An arginine on one of the target's strands offers a long, positively charged side chain beside a row of hydrophobic residues. The target is a PqqD family protein from Chloroflexota, and its partner here is an 89-residue minibinder. All structures and binding effects here are model predictions, so experiments might tell a different story.

Target sequence: MNNYPIIHPGLTWRLLDGEAVIVSPVTGEIRVLNQVGAEIWQMVANDFTFAQIVSAITKQYGLSAKEAESDLSNFLVDLEDRGLISWQK

Starting binder: DEKLFFFLNKKPSFSIKIDFKAILGSNRDSWKEILKAFSEVFPDEEIIRVIKKKLEKIRKLPRKERLEGIADIAEFFLREIKKEEREAQ

Modelled complex:
């Protein structure tokens, strides 16, 4: 059983110079993710599990798994609270 | 290196709340509030005038296509902000 985040199907997004612009008609928000957030967003869009994203982040940024898990969890909870993602069991 | 924590917790470049009911309806007064929201992030009269023209075109589109039109506006806006940032350096 791997939880993984999924992008809500009703929104759209674009990449511009390594950042992501996200438009949500449900919440009515236009939101920009910085470069690190956009990298994570793209992994979510490619169906990475939470564990796979943690692994990618630890390798890329040289973080411990605990630091990456904590930071990623906080980021994804914020995205979920904003209606940008949900979780698939 | 702790840059992942900082970047993930950093607020986005901008976030704008748009009332999609106003875009889909005929209420021109709420349209002024949308333009004001963009102006509060980046107060450039020419850019705001371009956004206004793009909003006019979006109202003529079928409902399904309006989300992509809003995404075009958001991408344009972010591109102009990033261009100004480069010119200021």
């Amino acid at each position: 059983m791997n939880n993984y985040p999924i992008i809500h199907p009703g929104l759209t997004w674009r990449l511009l110079d390594g950042e992501a612009v996200i438009v949500s008609p449900v919440t009515g928000e236009i939101r920009v993710l910085n470069q690190v957030g956009a990298e994570i967003w793209q992994m979510v869009a490619n169906d990475f599990t939470f564990a796979q994203i943690v692994s990618a982040i630890t390798k890329q940024y040289g973080l411990s798994a605990k630091e990456a898990e904590s930071d990623l969890s906080n980021f994804l909870v914020d995205l979920e609270d904003r209606g940008l993602i949900s979780w698939q069991k | 290196d702790e840059k992942l924590f900082f970047f993930l917790n950093k607020k986005p470049s901008f976030s704008i709340k748009i009332d999609f009911k106003a875009i889909l309806g005929s209420n021109r007064d709420s349209w002024k509030e949308i333009l004001k929201a963009f102006s509060e992030v980046f107060p450039d009269e020419e850019i705001i005038r371009v956004i206004k023209k793009k909003l006019e075109k979006i109202r003529k589109l079928p409902r399904k296509e309006r989300l992509e039109g809003i995404a075009d506006i958001a991408e344009f806006f972010l591109r102009e902000i990033k261009k100004e940032e480069r010119e200021a350096q």

That arginine is R14, and the binder's fifth helix meets it with E68, D72 and E75. The binder's strand pairs with the target backbone at I30 and V32, while its first helix rests against target V36, Y61, D71 and F75. Each mutant is made from the best design so far, the incumbent, and its edits carry forward only if it does better.

What happens with I to V at position 16 and I to Y at position 18? The modelled interaction gets weaker. The binder shifts: its backbone hydrogen bonds to target I30 and G28 disappear, and Y18 pairs with target V32 instead. This suggests that the strand has slipped into a less favorable register.

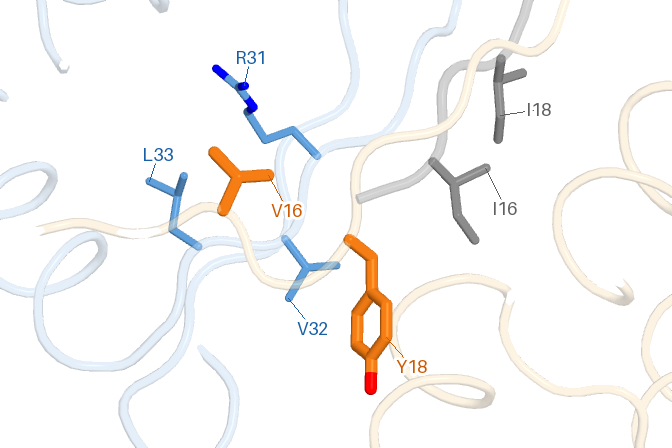
I to Y at position 18 and I to V at position 16, with the old binder laid onto the new pose, show old side chains in gray, new ones in orange and target R31, V32 and L33 in blue. Here and below, any dashes link polar atoms that lie close in one sampled model; a bond that most other predictions lack is treated as absent in the text.

How about F to R at position 5, I to T at position 16 and L to A at position 67? This mutant weakens the modelled interaction. R5 gains a salt bridge to target D71, but T16 loses the backbone bond to target I30, and A67 hardly reaches the patch around target V23. Those losses plausibly outweigh the new charge pair.

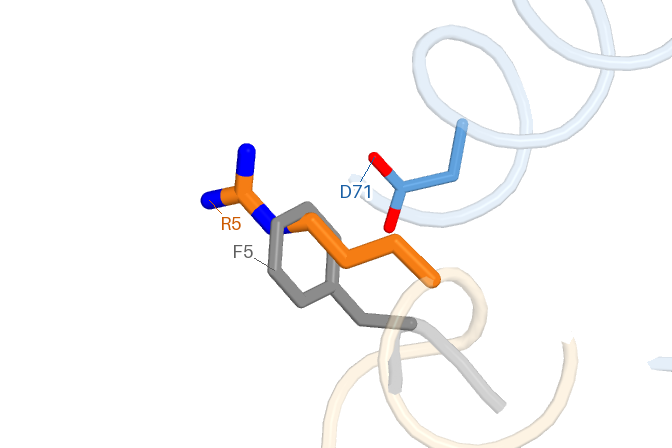
F to R at position 5 is shown with target D71.

What follows from I to E at position 16, E to K at position 68 and E to Q at position 75? The modelled interaction gets far weaker, with no reliable placement of the binder. Both original glutamates formed salt bridges with target R14; glutamine has no charge to offer, and lysine may repel it.

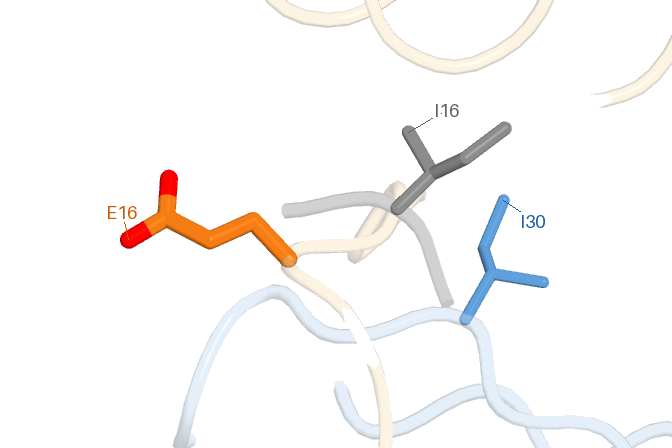
I to E at position 16, laid onto the earlier pose, appears with target I30.

Where do F to M at position 14 and K to E at position 82 lead? To a much weaker modelled interaction and an uncertain pose. Binder F14 had rested on target V32, and K82 had paired with target E19. Methionine may fit less snugly, while the charge reversal would set acid against acid.

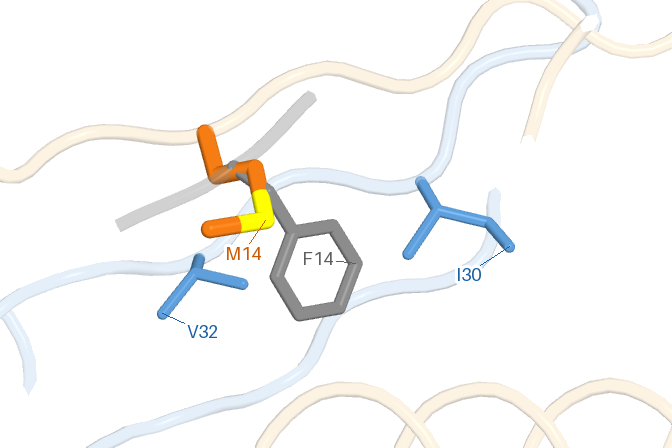
F to M at position 14 is drawn with target I30 and V32.

What if the edits are F to N at position 38, D to N at position 72 and E to S at position 75? The modelled interaction weakens sharply, leaving no trustworthy pose. Binder F38 only grazed target I30, though it may support the fold. The other edits remove charges that paired with target R14, a likely cost.

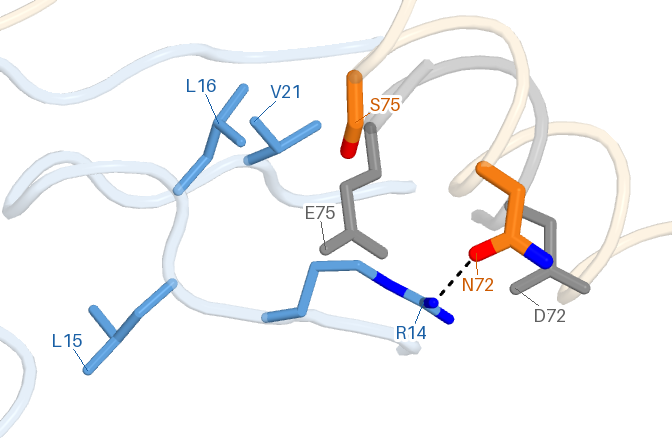
E to S at position 75 and D to N at position 72 appear with target R14, L16 and V21.

How does a mutant fare with L to Y at position 8, E to P at position 68 and L to N at position 78? Its modelled interaction is far weaker, and its position unresolved. The leucines had covered hydrophobic patches around target V36 and L16. Proline removes a partner for target R14 and may also distort the helix.

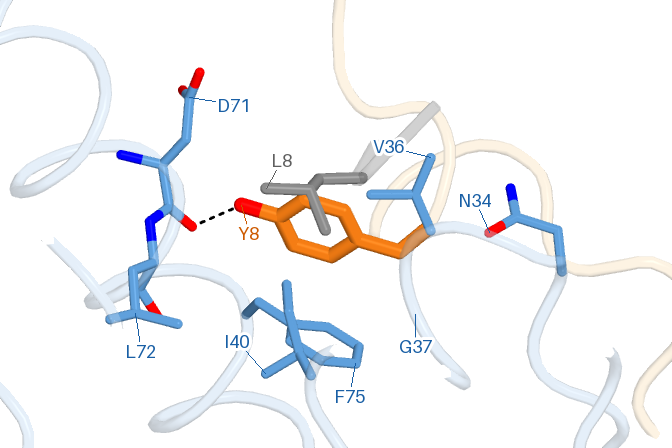
L to Y at position 8 is shown among target V36, I40, D71 and F75.

And F to T at position 7, A to S at position 71 and A to F at position 74? The modelled interaction gets much weaker, and the binder cannot be placed with confidence. The alanines lay against target R14 and I30, so a phenyl ring at 74 may crowd a closely fitting helix.

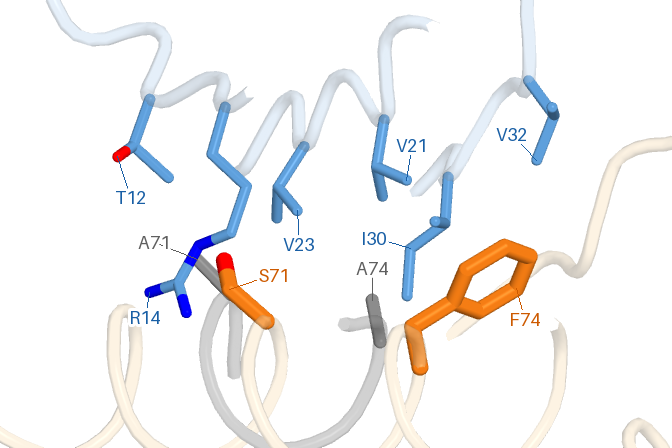
A to F at position 74 and A to S at position 71 appear with target R14, V21, V23 and I30.

What comes of S to T at position 15, I to Y at position 18 and F to P at position 20? The modelled interaction gets stronger, making this the incumbent. Y18 keeps the backbone bond to target G28, lies along G28 to I30 and hydrogen-bonds to the backbone of target S24. T15 rests on target E29, and P20 on G28. The same tyrosine appeared in the mutant whose strand slipped, so its value seems to depend on its neighbors.

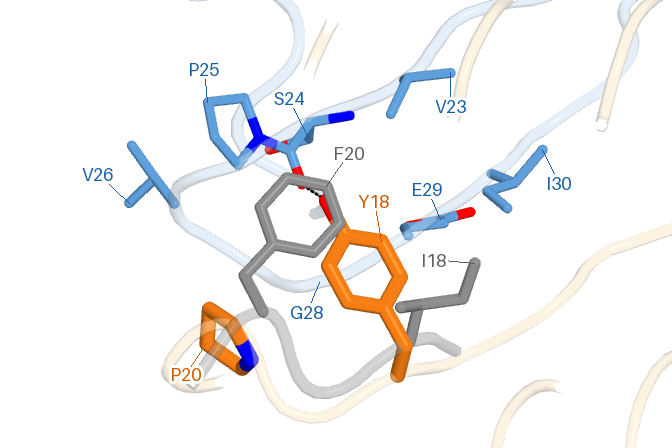
I to Y at position 18 and F to P at position 20 are drawn with target S24, P25, G28, E29 and I30.

What do A to E at position 71 and A to I at position 74 do? They greatly weaken the modelled interaction, and no dependable pose emerges. An acid near target R14 sounds attractive, but both edits add bulk where the helix probably has little room.

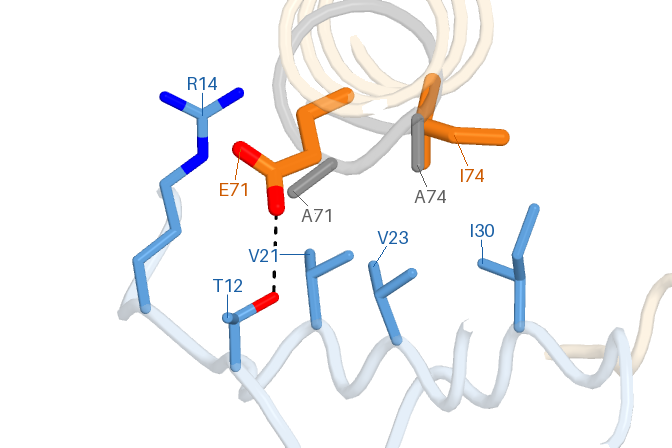
A to E at position 71 and A to I at position 74 appear with target R14, V21 and I30.

How about K to F at position 3, P to S at position 20 and A to L at position 74? The modelled interaction is far weaker, with the pose in doubt. Binder K3 had no lasting contact, while P20 touched target G28. Losing proline's rigidity could matter, as could enlarging position 74 again.

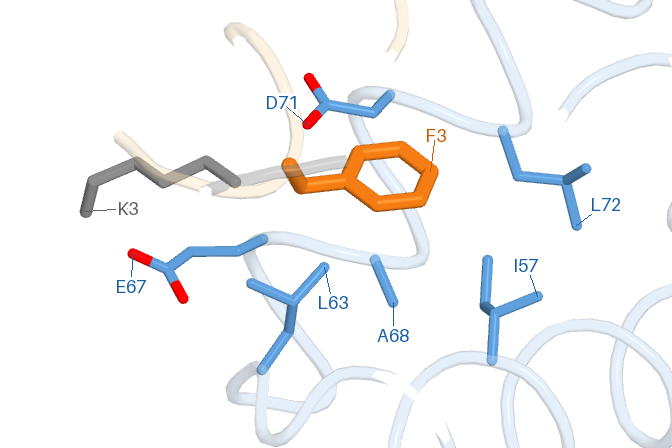
K to F at position 3 is shown with target I57, L63, E67 and D71.

What happens with E to S at position 2 and L to T at position 67? The modelled interaction strengthens, and both edits are kept. S2 hydrogen-bonds to target D71, an acid that the unengaged glutamate may have repelled. T67 still touches target V23 and P25, though no longer T12. Elsewhere, binder L8 and K10 gain hydrogen bonds to target N34, while Y18 loses its bond to target S24.

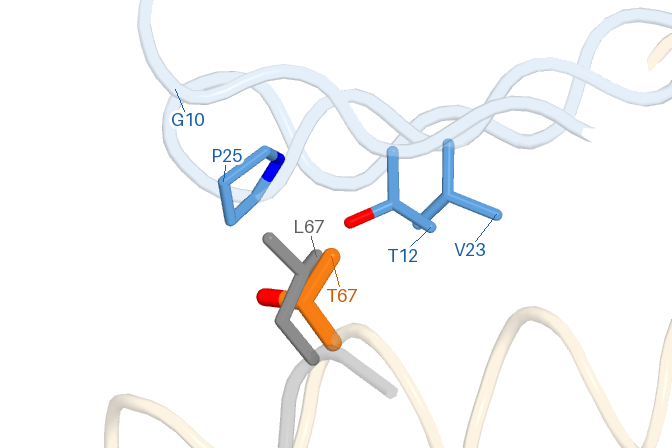
L to T at position 67 appears with target T12, V23 and P25.

What about I to Y at position 16 with E to W at position 68? The modelled interaction becomes much weaker, without a credible pose. Tryptophan cannot replace the salt bridge to target R14, and tyrosine may disturb the strand where isoleucine paired with target I30.

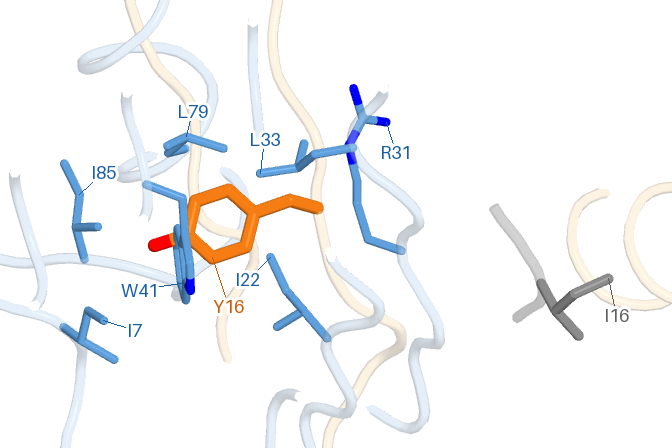
I to Y at position 16, laid onto the earlier pose, is drawn with target I22, R31, L33 and W41.

Where do F to Y at position 38 and R to E at position 79 take the design? The modelled interaction gets far weaker. Y38 only brushes target I30, against which phenylalanine had settled. Binder R79 had leaned on target L16, whereas E79 puts a negative charge near target D17, probably causing repulsion.

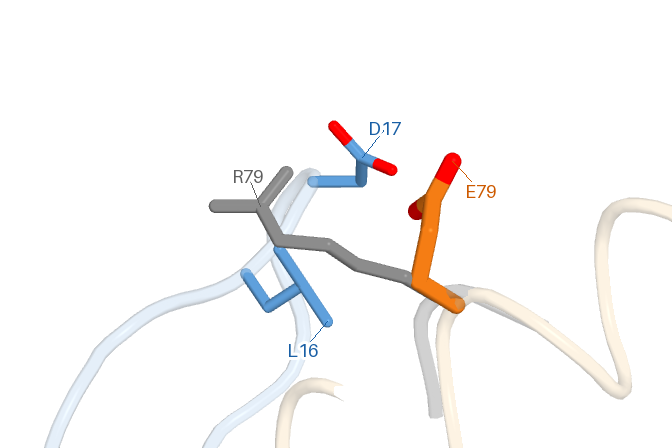
R to E at position 79 is shown with target L16 and D17.

What results from F to E at position 5, S to V at position 13 and L to Y at position 24? A stronger modelled interaction, and a new incumbent. Where serine made only glancing contact, V13 forms a backbone bond with target V32 and nestles against V32 and N34, consistent with valine's preference for strands. Y24 grazes target P25. E5 gains a backbone hydrogen bond to target D71 but brings like charges together, so its contribution is unclear.

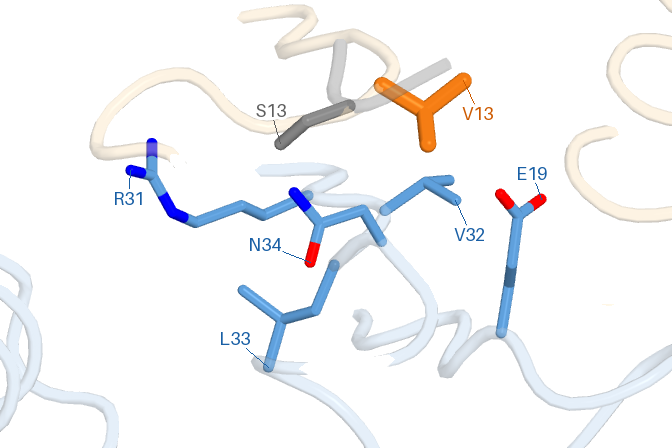
S to V at position 13 appears with target R31, V32 and N34.

How do V to D at position 13, A to F at position 71 and K to Y at position 82 play out? The modelled interaction weakens greatly. D13 trades backbone pairing with target V32 for a salt bridge to R31, and Y82 replaces the salt bridge to target E19 with a hydrogen bond. F71 touches more of the target, but binder T67 and E68 lose contacts, as though the ring displaced the helix.

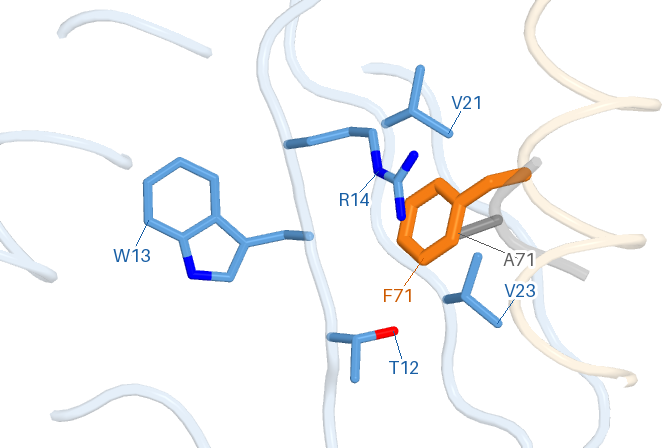
A to F at position 71 is drawn with target T12, W13, R14, V21 and V23.

What of S to N at position 2, F to N at position 7 and L to Q at position 8? The modelled interaction is essentially unchanged, so the incumbent stays. Q8 gives up leucine's hydrophobic patch, but binder N9 reaches target V36, N2 takes over target Y61 from F7, and K3 pairs with target E67. The first helix seems able to compensate by rearranging.

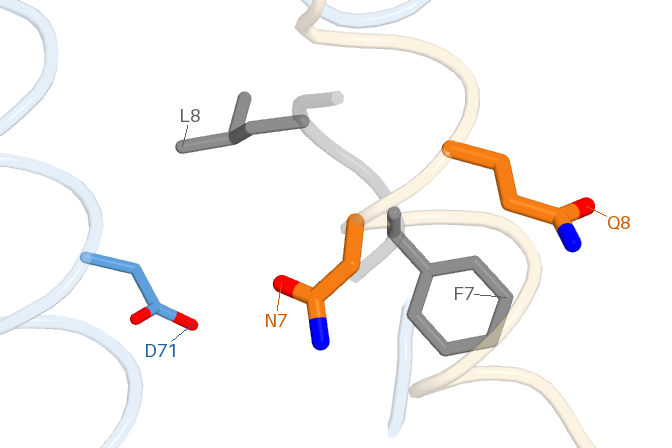
L to Q at position 8 and F to N at position 7 appear with target D71, the old binder laid onto the new pose.

What follows from F to K at position 7 and T to L at position 67? The modelled interaction gets stronger, and both edits carry forward. The restored leucine reaches target T12 again, alongside V23 and P25. K7 leaves target Y61, while binder K10 settles against target F75. Since the opposite edit at 67 also belonged to an improved mutant, leucine cannot simply take the credit.

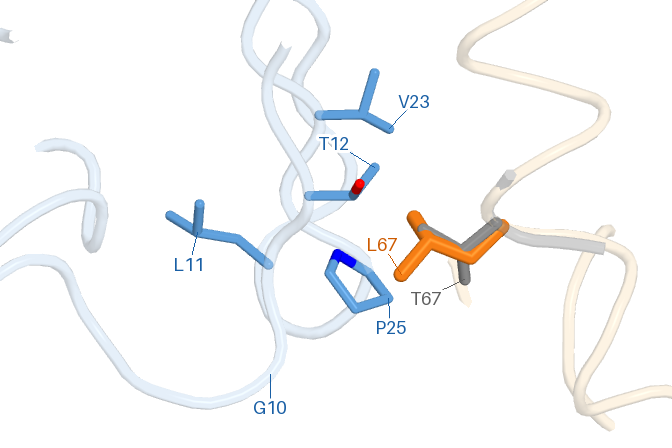
T to L at position 67 is shown with target T12, V23 and P25.

And Y to E at position 24 with A to L at position 71? The modelled interaction comes out weaker. E24 loses the ring's contact with target P25. L71 spreads over more of the target, but binder E68 loses its backbone hydrogen bond to target R14, again hinting at crowding.

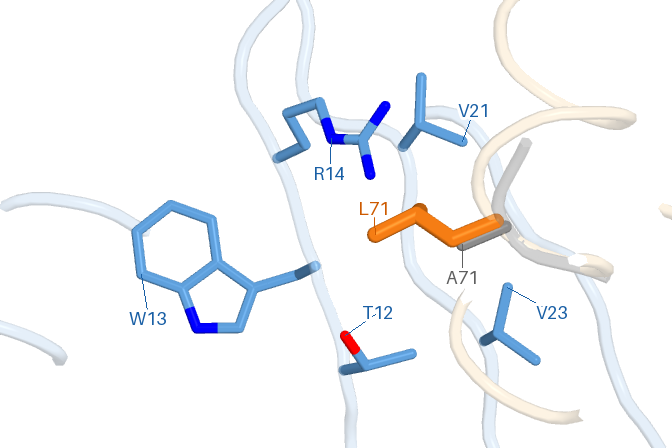
A to L at position 71 appears with target T12, W13, R14, V21 and V23.

What do L to I at position 67 and E to H at position 68 bring? They weaken the modelled interaction. I67 touches the same target residues as leucine. H68 keeps the backbone hydrogen bond to target R14 but loses the salt bridge and the bond to target T12, making it the likelier cause.

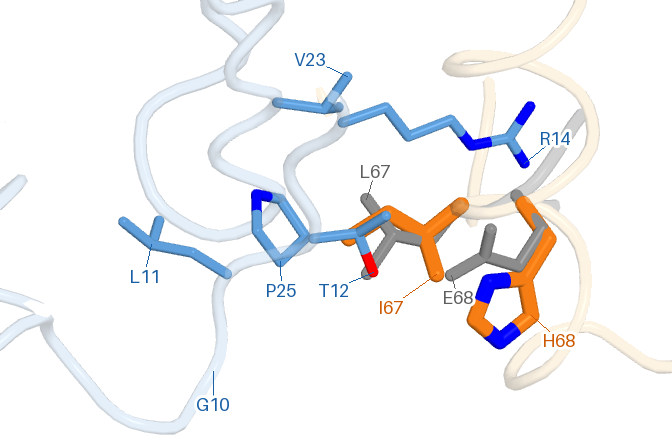
L to I at position 67 and E to H at position 68 are drawn with target T12, R14, V23 and P25.

The best design overall is therefore the mutant that introduced K7 and restored L67. It also carries S2, E5, V13, T15, Y18, P20 and Y24. Its modelled interaction is far stronger than the starting binder's, and its interface is predicted with confidence.

Final binder: DSKLEFKLNKKPVFTIKYDPKAIYGSNRDSWKEILKAFSEVFPDEEIIRVIKKKLEKIRKLPRKERLEGIADIAEFFLREIKKEEREAQ

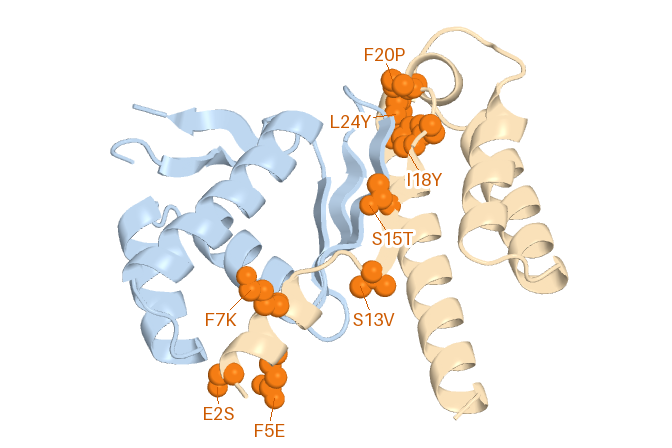
The whole final complex shows the target in pale blue and the binder in pale orange, with side chains that differ from the start as orange spheres.

So what does this target want? Edits always came in groups, so preferences at single positions are inferences. The predictions favor a binder strand paired in register with target G28, I30 and V32, using hydrophobic V13, F14 and I16, followed by Y18 and P20. They favor acids at binder positions 68, 72 and 75 around target R14, and positive residues at 79 and 82 near target D17 and E19. Hydrophobic F38, L67, I70 and L78 cover the target surface formed by L16, V23, P25, I30 and V32, although threonine also serves at 67.

The first helix appears more adaptable, finishing with binder F6 and K10 against the patch around target V36 and D71. The predictions argue against replacing binder I16, removing the acids around target R14, making positions 79 or 82 acidic, or enlarging the alanines at 71 and 74, whose small size seems to let the helix lie close.